# Antibody variants against a bacterial YlxP-like protein

This site on the bacterial YlxP-like protein posed a mixed chemical problem. Its helix, strands and loops placed nonpolar side chains among charged and polar groups, so an antibody Fv had to cover greasy surface without stranding hydrogen-bond partners. All structures and binding effects here are model predictions, not experimental findings.

Target sequence: MVVGILTVKLGIPGARSLKEKRKVVRSVKDRVKAKFNASIAEVANHDLHQTATLGVSVVSADAPHADSQLQKILSLINETALVSHVSTELLNINER

Starting Fv: VH: QITLKESGPTLVKPTQTLTLTCTFSGFNFATIDGPLSWIRQPPGKALEWLASIINYVKAVYNPSLKSRLTVTKDTSKNQVVLTMTNMDPVDTATYYCARSENFAFFYWGQGTLVTVSS VL: DIQMTQSPSSLSTSVGDRVTITCRASQDIGGFFAWYQQKPGKAPKLLIYDASTLHSGVASRFSGSGSGTDFTFTISSLQPEDVATYFCQQGADRHFTFGQGTKLEIK

Predicted complex (target, then binder):
Amino acid sequence: MVVGILTVKLGIPGARSLKEKRKVVRSVKDRVKAKFNASIAEVANHDLHQTATLGVSVVSADAPHADSQLQKILSLINETALVSHVSTELLNINER
Amino acid sequence: QITLKESGPTLVKPTQTLTLTCTFSGFNFATIDGPLSWIRQPPGKALEWLASIINYVKAVYNPSLKSRLTVTKDTSKNQVVLTMTNMDPVDTATYYCARSENFAFFYWGQGTLVTVSS
Amino acid sequence: DIQMTQSPSSLSTSVGDRVTITCRASQDIGGFFAWYQQKPGKAPKLLIYDASTLHSGVASRFSGSGSGTDFTFTISSLQPEDVATYFCQQGADRHFTFGQGTKLEIK
Repeated sequence: MVVGILTVKLGIPGARSLKEKRKVVRSVKDRVKAKFNASIAEVANHDLHQTATLGVSVVSADAPHADSQLQKILSLINETALVSHVSTELLNINER
Repeated sequence: QITLKESGPTLVKPTQTLTLTCTFSGFNFATIDGPLSWIRQPPGKALEWLASIINYVKAVYNPSLKSRLTVTKDTSKNQVVLTMTNMDPVDTATYYCARSENFAFFYWGQGTLVTVSS
Repeated sequence: DIQMTQSPSSLSTSVGDRVTITCRASQDIGGFFAWYQQKPGKAPKLLIYDASTLHSGVASRFSGSGSGTDFTFTISSLQPEDVATYFCQQGADRHFTFGQGTKLEIK
């Protein structure tokens, strides 16, 4: 079993308030959840109106599939907001 | 420590294709997730951003040069490659490889001067 | 296209003086803005990012301020080693744009 983890930092230049930022973040989360079986949440920078940090996780039987899902999720996020930093990790959990 | 180094020809004739390679070190391939960019500077002039590439997404190009530019990556060799077609004397510049964080360029290569002349 | 207009294009002043350089964006870029120093024959060096955040290892005499379209860079007391060209840069649209530079000299 593989857990894929994506951490992405976003810039939202058009947001002038936390309300406007949260609308963009919600849109990203909804689009990801509509297309992928993934967990997604804002995990840092909650009080900044032009910056958000999102955490994403996926579960897969194998690493190539988990990696492919993270690539597609990142591509979708990048269509919606500016990406400033990306970190990926694949955790291989083979214990029974 | 993150390091970036540009390599390739220093002299190119008009109409030829330029190929430059950025070799990077000091970070894990799982952490090459930050954008890598090509930026040029004609002698005595402003910096001009050419292209950026990030893992898992397609490259973004300067719109005024997009038809001439291709950026690819080879993660097995820690390399990003710039190809620029139909070189002209006005393209004479120092070409930099850079890595951005927080929408600013924190890490720069030393640059390589490319001269385009007959 | 976001254009960055930097002023002045050159500046000559004395050691110990306050230096001010301005940069204007053609549209609102929030705080997605940086300042660089470049010495002849060298790559640019990041001084300030997010408009006002001092990069690690940069002297405290350097500062930045502004948001939206108008940005200011200040050297509180000019030192001899600060002779360089200074550039602003926006990062708000994936198409990074730089100002034309300000050449700083000591008279």

Numbering is sequential along each chain. Antibody residues are marked heavy or light, and all others belong to the target. Each trial was compared with the working design, the best variant up to that point.

## Heavy Asp33Glu and Tyr56Gln

Heavy Asp33Glu with heavy Tyr56Gln ranked about level with the start and was not kept. Heavy position 33, in CDR-H1, only grazed the target either way. In CDR-H2, heavy Tyr56 had hydrogen-bonded to Asp67 and lain against Asp67, Gln71, Leu74 and Thr88, whereas glutamine retained only Gln71. The contacts did not explain why this loss was tolerated.

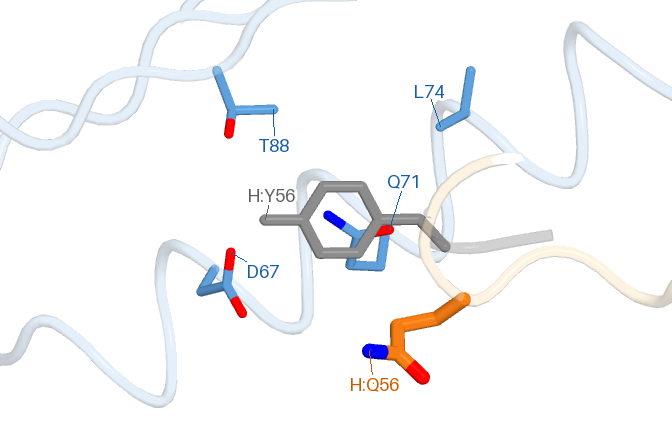
Heavy Tyr56Gln, old side chain gray and new orange, with target Asp67, Gln71, Leu74 and Thr88 in blue. The close-ups each come from a single predicted structure, whose polar contacts are dashed; the text goes by what most predictions agree on, which may be fewer bonds.

## Heavy Phe103Tyr

Heavy Phe103Tyr, in CDR-H3, ranked lower. Phenylalanine had covered Gly11, Leu82, Val83 and Ser84. Tyrosine added hydrogen bonds to Ser84 and the backbones of Gly11 and Leu82 but lost Val83, while heavy Ile54 left Val86. The new bonds may not have repaid the cost of burying a hydroxyl and disturbing the packing.

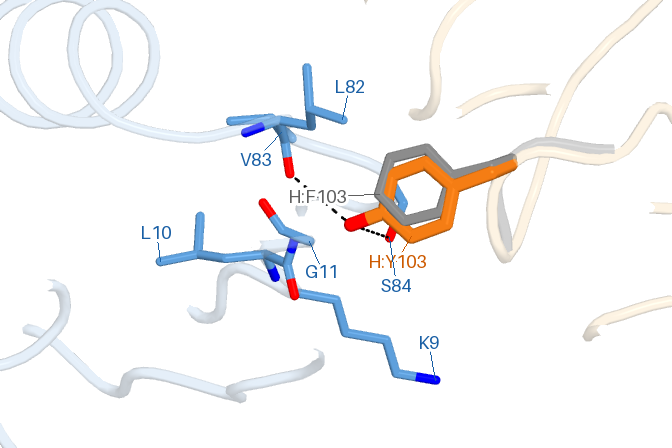
Heavy Phe103Tyr with target Gly11, Leu82, Val83 and Ser84.

## Light Gly30Ser

Light Gly30Ser, in CDR-L1, left the ranking essentially unchanged and was set aside. Glycine had brushed Gln50. Serine hydrogen-bonded to the Gly14 backbone, but light Ala92 lost contact with Pro13, perhaps an even exchange.

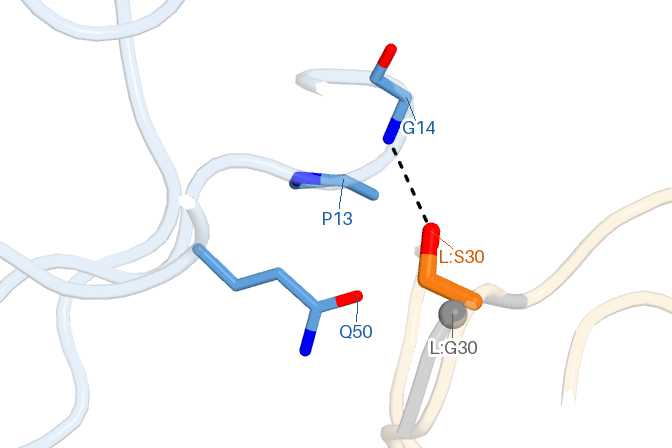
Light Gly30Ser with target Pro13, Gly14 and Gln50.

## Heavy Val57Asn

With heavy Val57Asn, in CDR-H2, the design ranked lower. Valine had rested on helix residues Leu74, Ser75 and Asn78. The variant could not be placed reliably, so a mismatch between the polar amide and this partly nonpolar surface remained an inference.

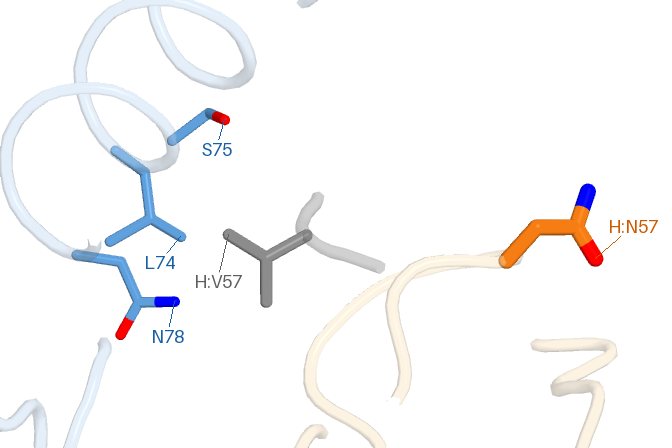
Heavy Val57Asn overlaid on the earlier design's pose, with target Leu74, Ser75 and Asn78.

## Heavy Tyr56Leu and light Gly30Gln

Pairing heavy Tyr56Leu with light Gly30Gln gave a lower rank. Leucine lacked the ring and hydroxyl that had engaged the surface around Asp67, and glutamine added bulk near Gln50. No dependable pose emerged, and neither mutation could be blamed alone.

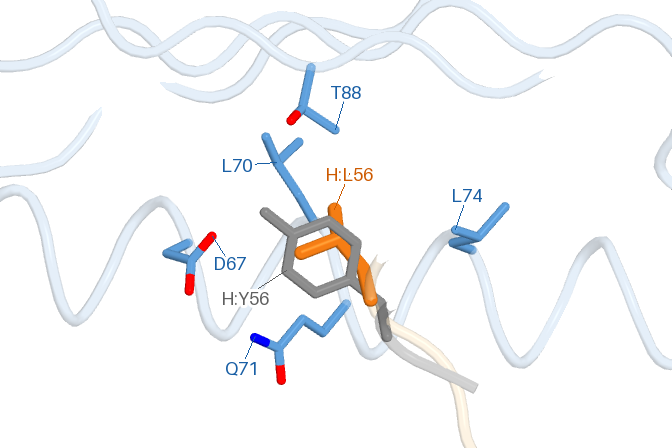
Heavy Tyr56Leu with target Asp67, Gln71, Leu74 and Thr88.

## Heavy Val57Leu

Heavy Val57Leu ranked far higher and became the working design. Leucine kept the helix contacts with Leu74 and Asn78 and reached strand residue Val83. Its longer nonpolar side chain probably filled space between helix and strand, outweighing the loss, in this model, of its Ser75 contact and of light Ala92's contact with Pro13.

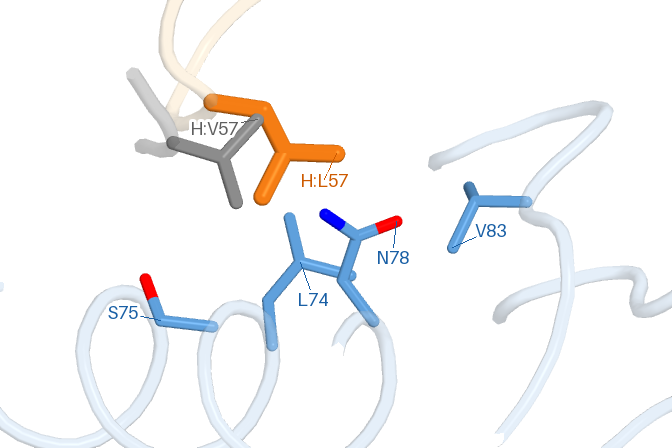
Heavy Val57Leu with target Leu74, Ser75, Asn78 and Val83.

## Light Arg94Asn

Light Arg94Asn, in CDR-L3, ranked far lower. Arginine had hydrogen-bonded to the Asn78 side chain and the backbones of Asn78 and Ala81, while lying against Asn78 and Leu82. The shorter asparagine merely skimmed Leu82 and Val83. Whether the penalty came from removing arginine or introducing asparagine was unclear.

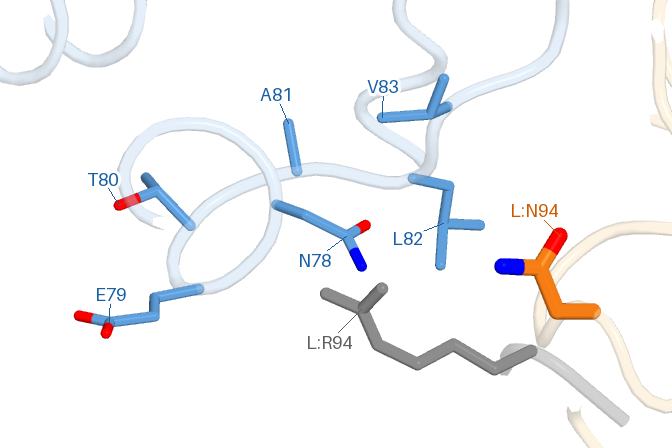
Light Arg94Asn with target Asn78, Ala81, Leu82 and Val83.

## Heavy Ile32Asp and Asp33Ser

Together, heavy Ile32Asp and heavy Asp33Ser ranked higher, and both were carried forward. Where isoleucine had only grazed the strand from His85 to Ser87, heavy Asp32 hydrogen-bonded to His85. Heavy Ser33 kept a backbone-to-backbone bond with Val86 but gave up its predecessor's backbone bond to His85, and heavy Ile54 gained contact with that histidine. Shifting the carboxylate along the loop may have given His85 a better partner, although neither mutation was tested alone.

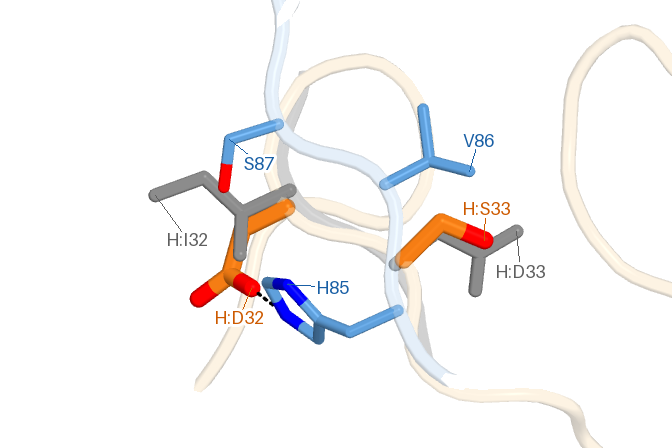
Heavy Ile32Asp and Asp33Ser with target His85, Val86 and Ser87.

## Light Asp93Ser

The rank hardly moved with light Asp93Ser, which was not retained. Both side chains sat at the fringe of Leu82, suggesting little role for this CDR-L3 charge. Elsewhere, heavy Phe103 picked up Leu10 and light Arg94 lost its bond to the Ala81 backbone.

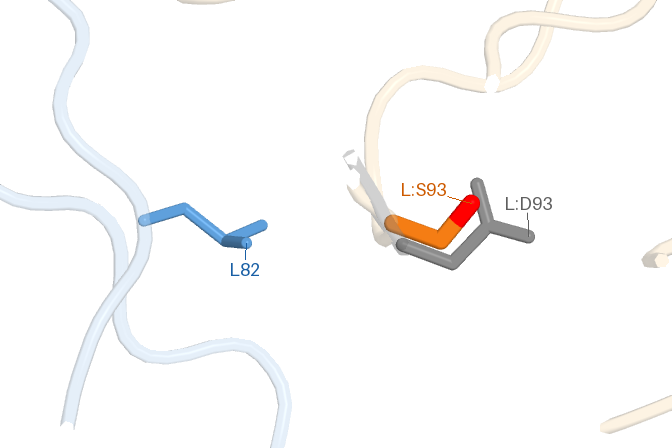
Light Asp93Ser with target Leu82.

## Heavy Leu57Ser and light Phe32Met

The trial combining heavy Leu57Ser and light Phe32Met ranked far lower. Serine offered a hydrogen bond to Asn78 in place of leucine's packing, which in the working design spanned Leu74, Ser75, Asn78 and Val83. In CDR-L1, methionine preserved phenylalanine's contacts with Gly11, Ile12 and Pro13 but missed Gln50. Lost nonpolar bulk at the helix was a plausible cause, though other contacts shifted too and the mutations were not separated.

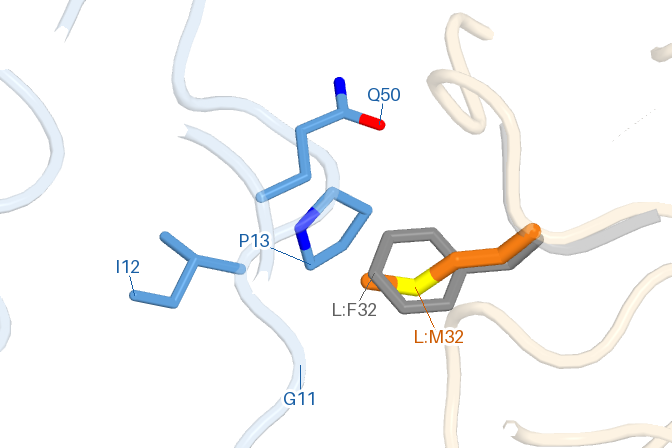
Light Phe32Met with target Gly11, Ile12, Pro13 and Gln50.

## Heavy Leu57Asn

Heavy Leu57Asn ranked far lower. Asparagine made only glancing contact with Ser75 and Asn78, abandoning Leu74 and Val83. Packing also lapsed at heavy Pro35, heavy Ile54 and light Arg94, against Ser84, His85 and Asn78 respectively, although light Asp28 gained a salt bridge to Arg16. An amide apparently could not replace a hydrocarbon of similar shape.

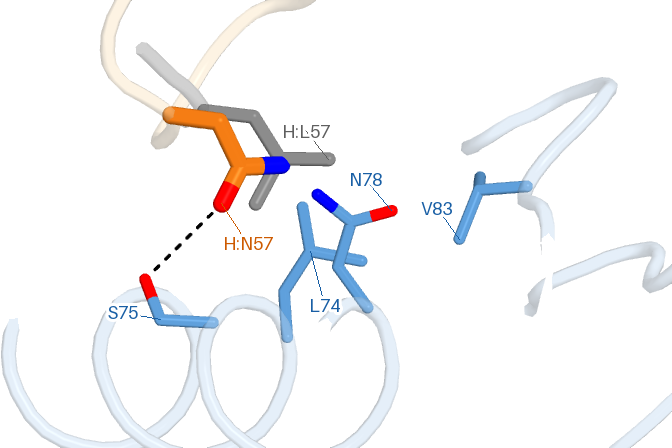
Heavy Leu57Asn with target Leu74, Ser75, Asn78 and Val83.

## Heavy Leu57Val

Returning to valine through heavy Leu57Val produced a far lower rank. Valine held Leu74 and Asn78 but lost Ser75 and Val83. Light Arg94 also lost its bond to the Asn78 side chain, while light Asp28 paired with Arg16. Heavy position 57 seemed to need reach as well as nonpolar character, and leucine stayed.

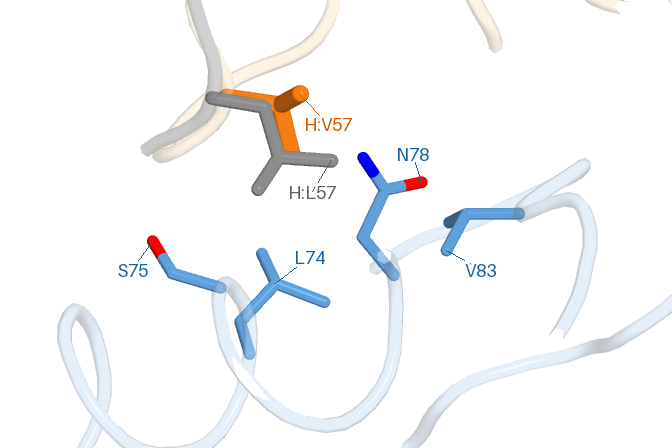
Heavy Leu57Val with target Leu74, Ser75, Asn78 and Val83.

## Heavy Gly34Tyr

Heavy Gly34Tyr, in CDR-H1, ranked higher and joined the working design. Glycine had scarcely met Ser84 and His85, whereas tyrosine settled against His85. The salt bridge from light Asp28 to Arg16 also appeared, but it had done so in lower-ranked variants too, making the ring's coverage of the histidine the likelier explanation.

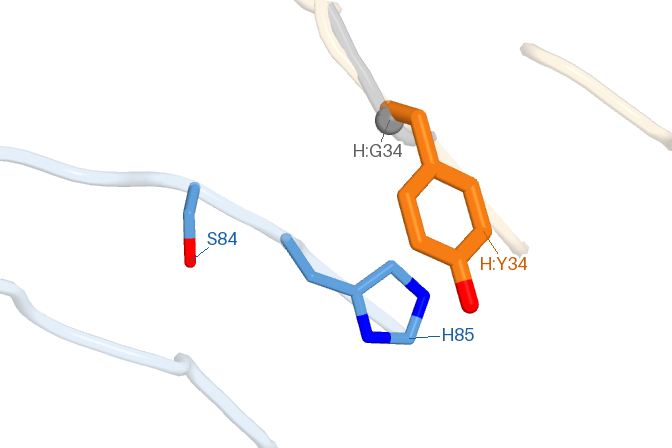
Heavy Gly34Tyr with target Ser84 and His85.

## Heavy Ile54Ser and light Gly91Val

Heavy Ile54Ser with light Gly91Val ranked far lower. In CDR-H2, isoleucine had covered His85 and Val86, while serine made no stable contact. Light position 91, in CDR-L3, remained at the edge of Leu82. Some contacts formed elsewhere, but heavy Pro35 left Ser84. Reduced strand packing may have been responsible, though strain from replacing glycine could not be excluded.

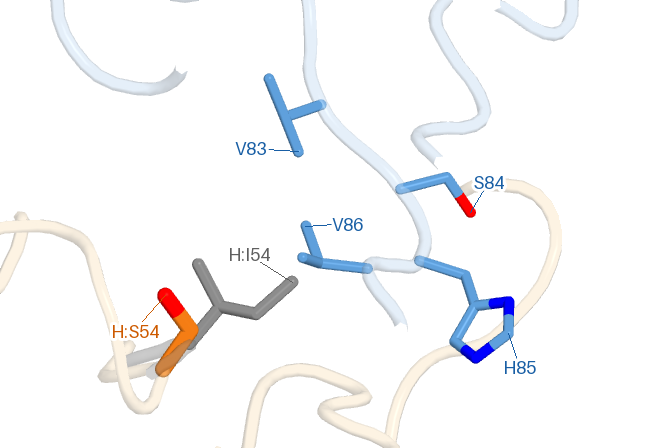
Heavy Ile54Ser with target Val83, Ser84, His85 and Val86.

## Light Arg94Ser

Light Arg94Ser ranked about even with the working design and was not adopted. Serine surrendered arginine's hydrogen bonds to Asn78 and Ala81 and only brushed Leu82. Those bonds thus seemed dispensable here, and the contacts did not explain why asparagine had fared so much worse in an earlier background.

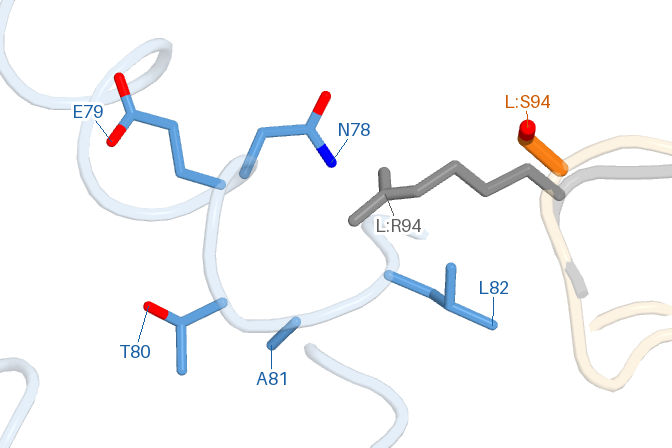
Light Arg94Ser with target Asn78, Ala81 and Leu82.

## The final design and the target's preferences

The best design carried heavy Ile32Asp, Asp33Ser, Gly34Tyr and Val57Leu. It ranked far higher than the start, with a confidently predicted interface.

Final Fv: VH: QITLKESGPTLVKPTQTLTLTCTFSGFNFATDSYPLSWIRQPPGKALEWLASIINYLKAVYNPSLKSRLTVTKDTSKNQVVLTMTNMDPVDTATYYCARSENFAFFYWGQGTLVTVSS VL: DIQMTQSPSSLSTSVGDRVTITCRASQDIGGFFAWYQQKPGKAPKLLIYDASTLHSGVASRFSGSGSGTDFTFTISSLQPEDVATYFCQQGADRHFTFGQGTKLEIK

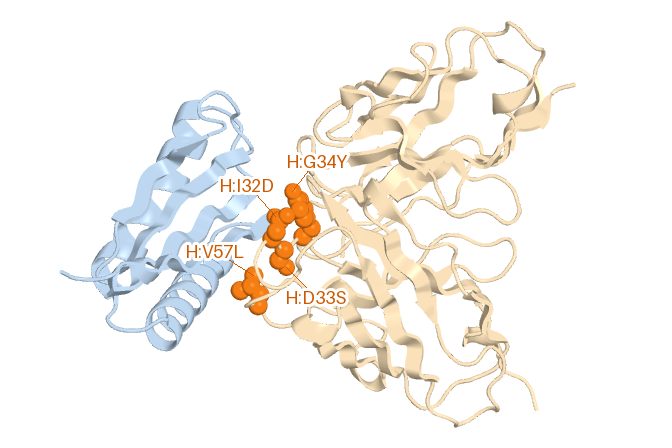
The final complex, target pale blue and binder pale orange, with side chains that differ from the start as orange spheres.

The predictions most clearly favored leucine at heavy 57, nonpolar and long enough to span Leu74 and Val83. Around His85 they favored an aromatic ring at heavy 34 and, as a pair, heavy Asp32 and Ser33. Phenylalanine was preferred to tyrosine at heavy 103. Paired trials gave weaker support for keeping nonpolar bulk at heavy Ile54 and light Phe32, while heavy Tyr56 and light Arg94 made extensive contacts yet were each replaced in a variant of unchanged rank. The changes to avoid were shorter or polar side chains at heavy 57, asparagine at light 94, and hydrogen bonds gained at the expense of nonpolar packing.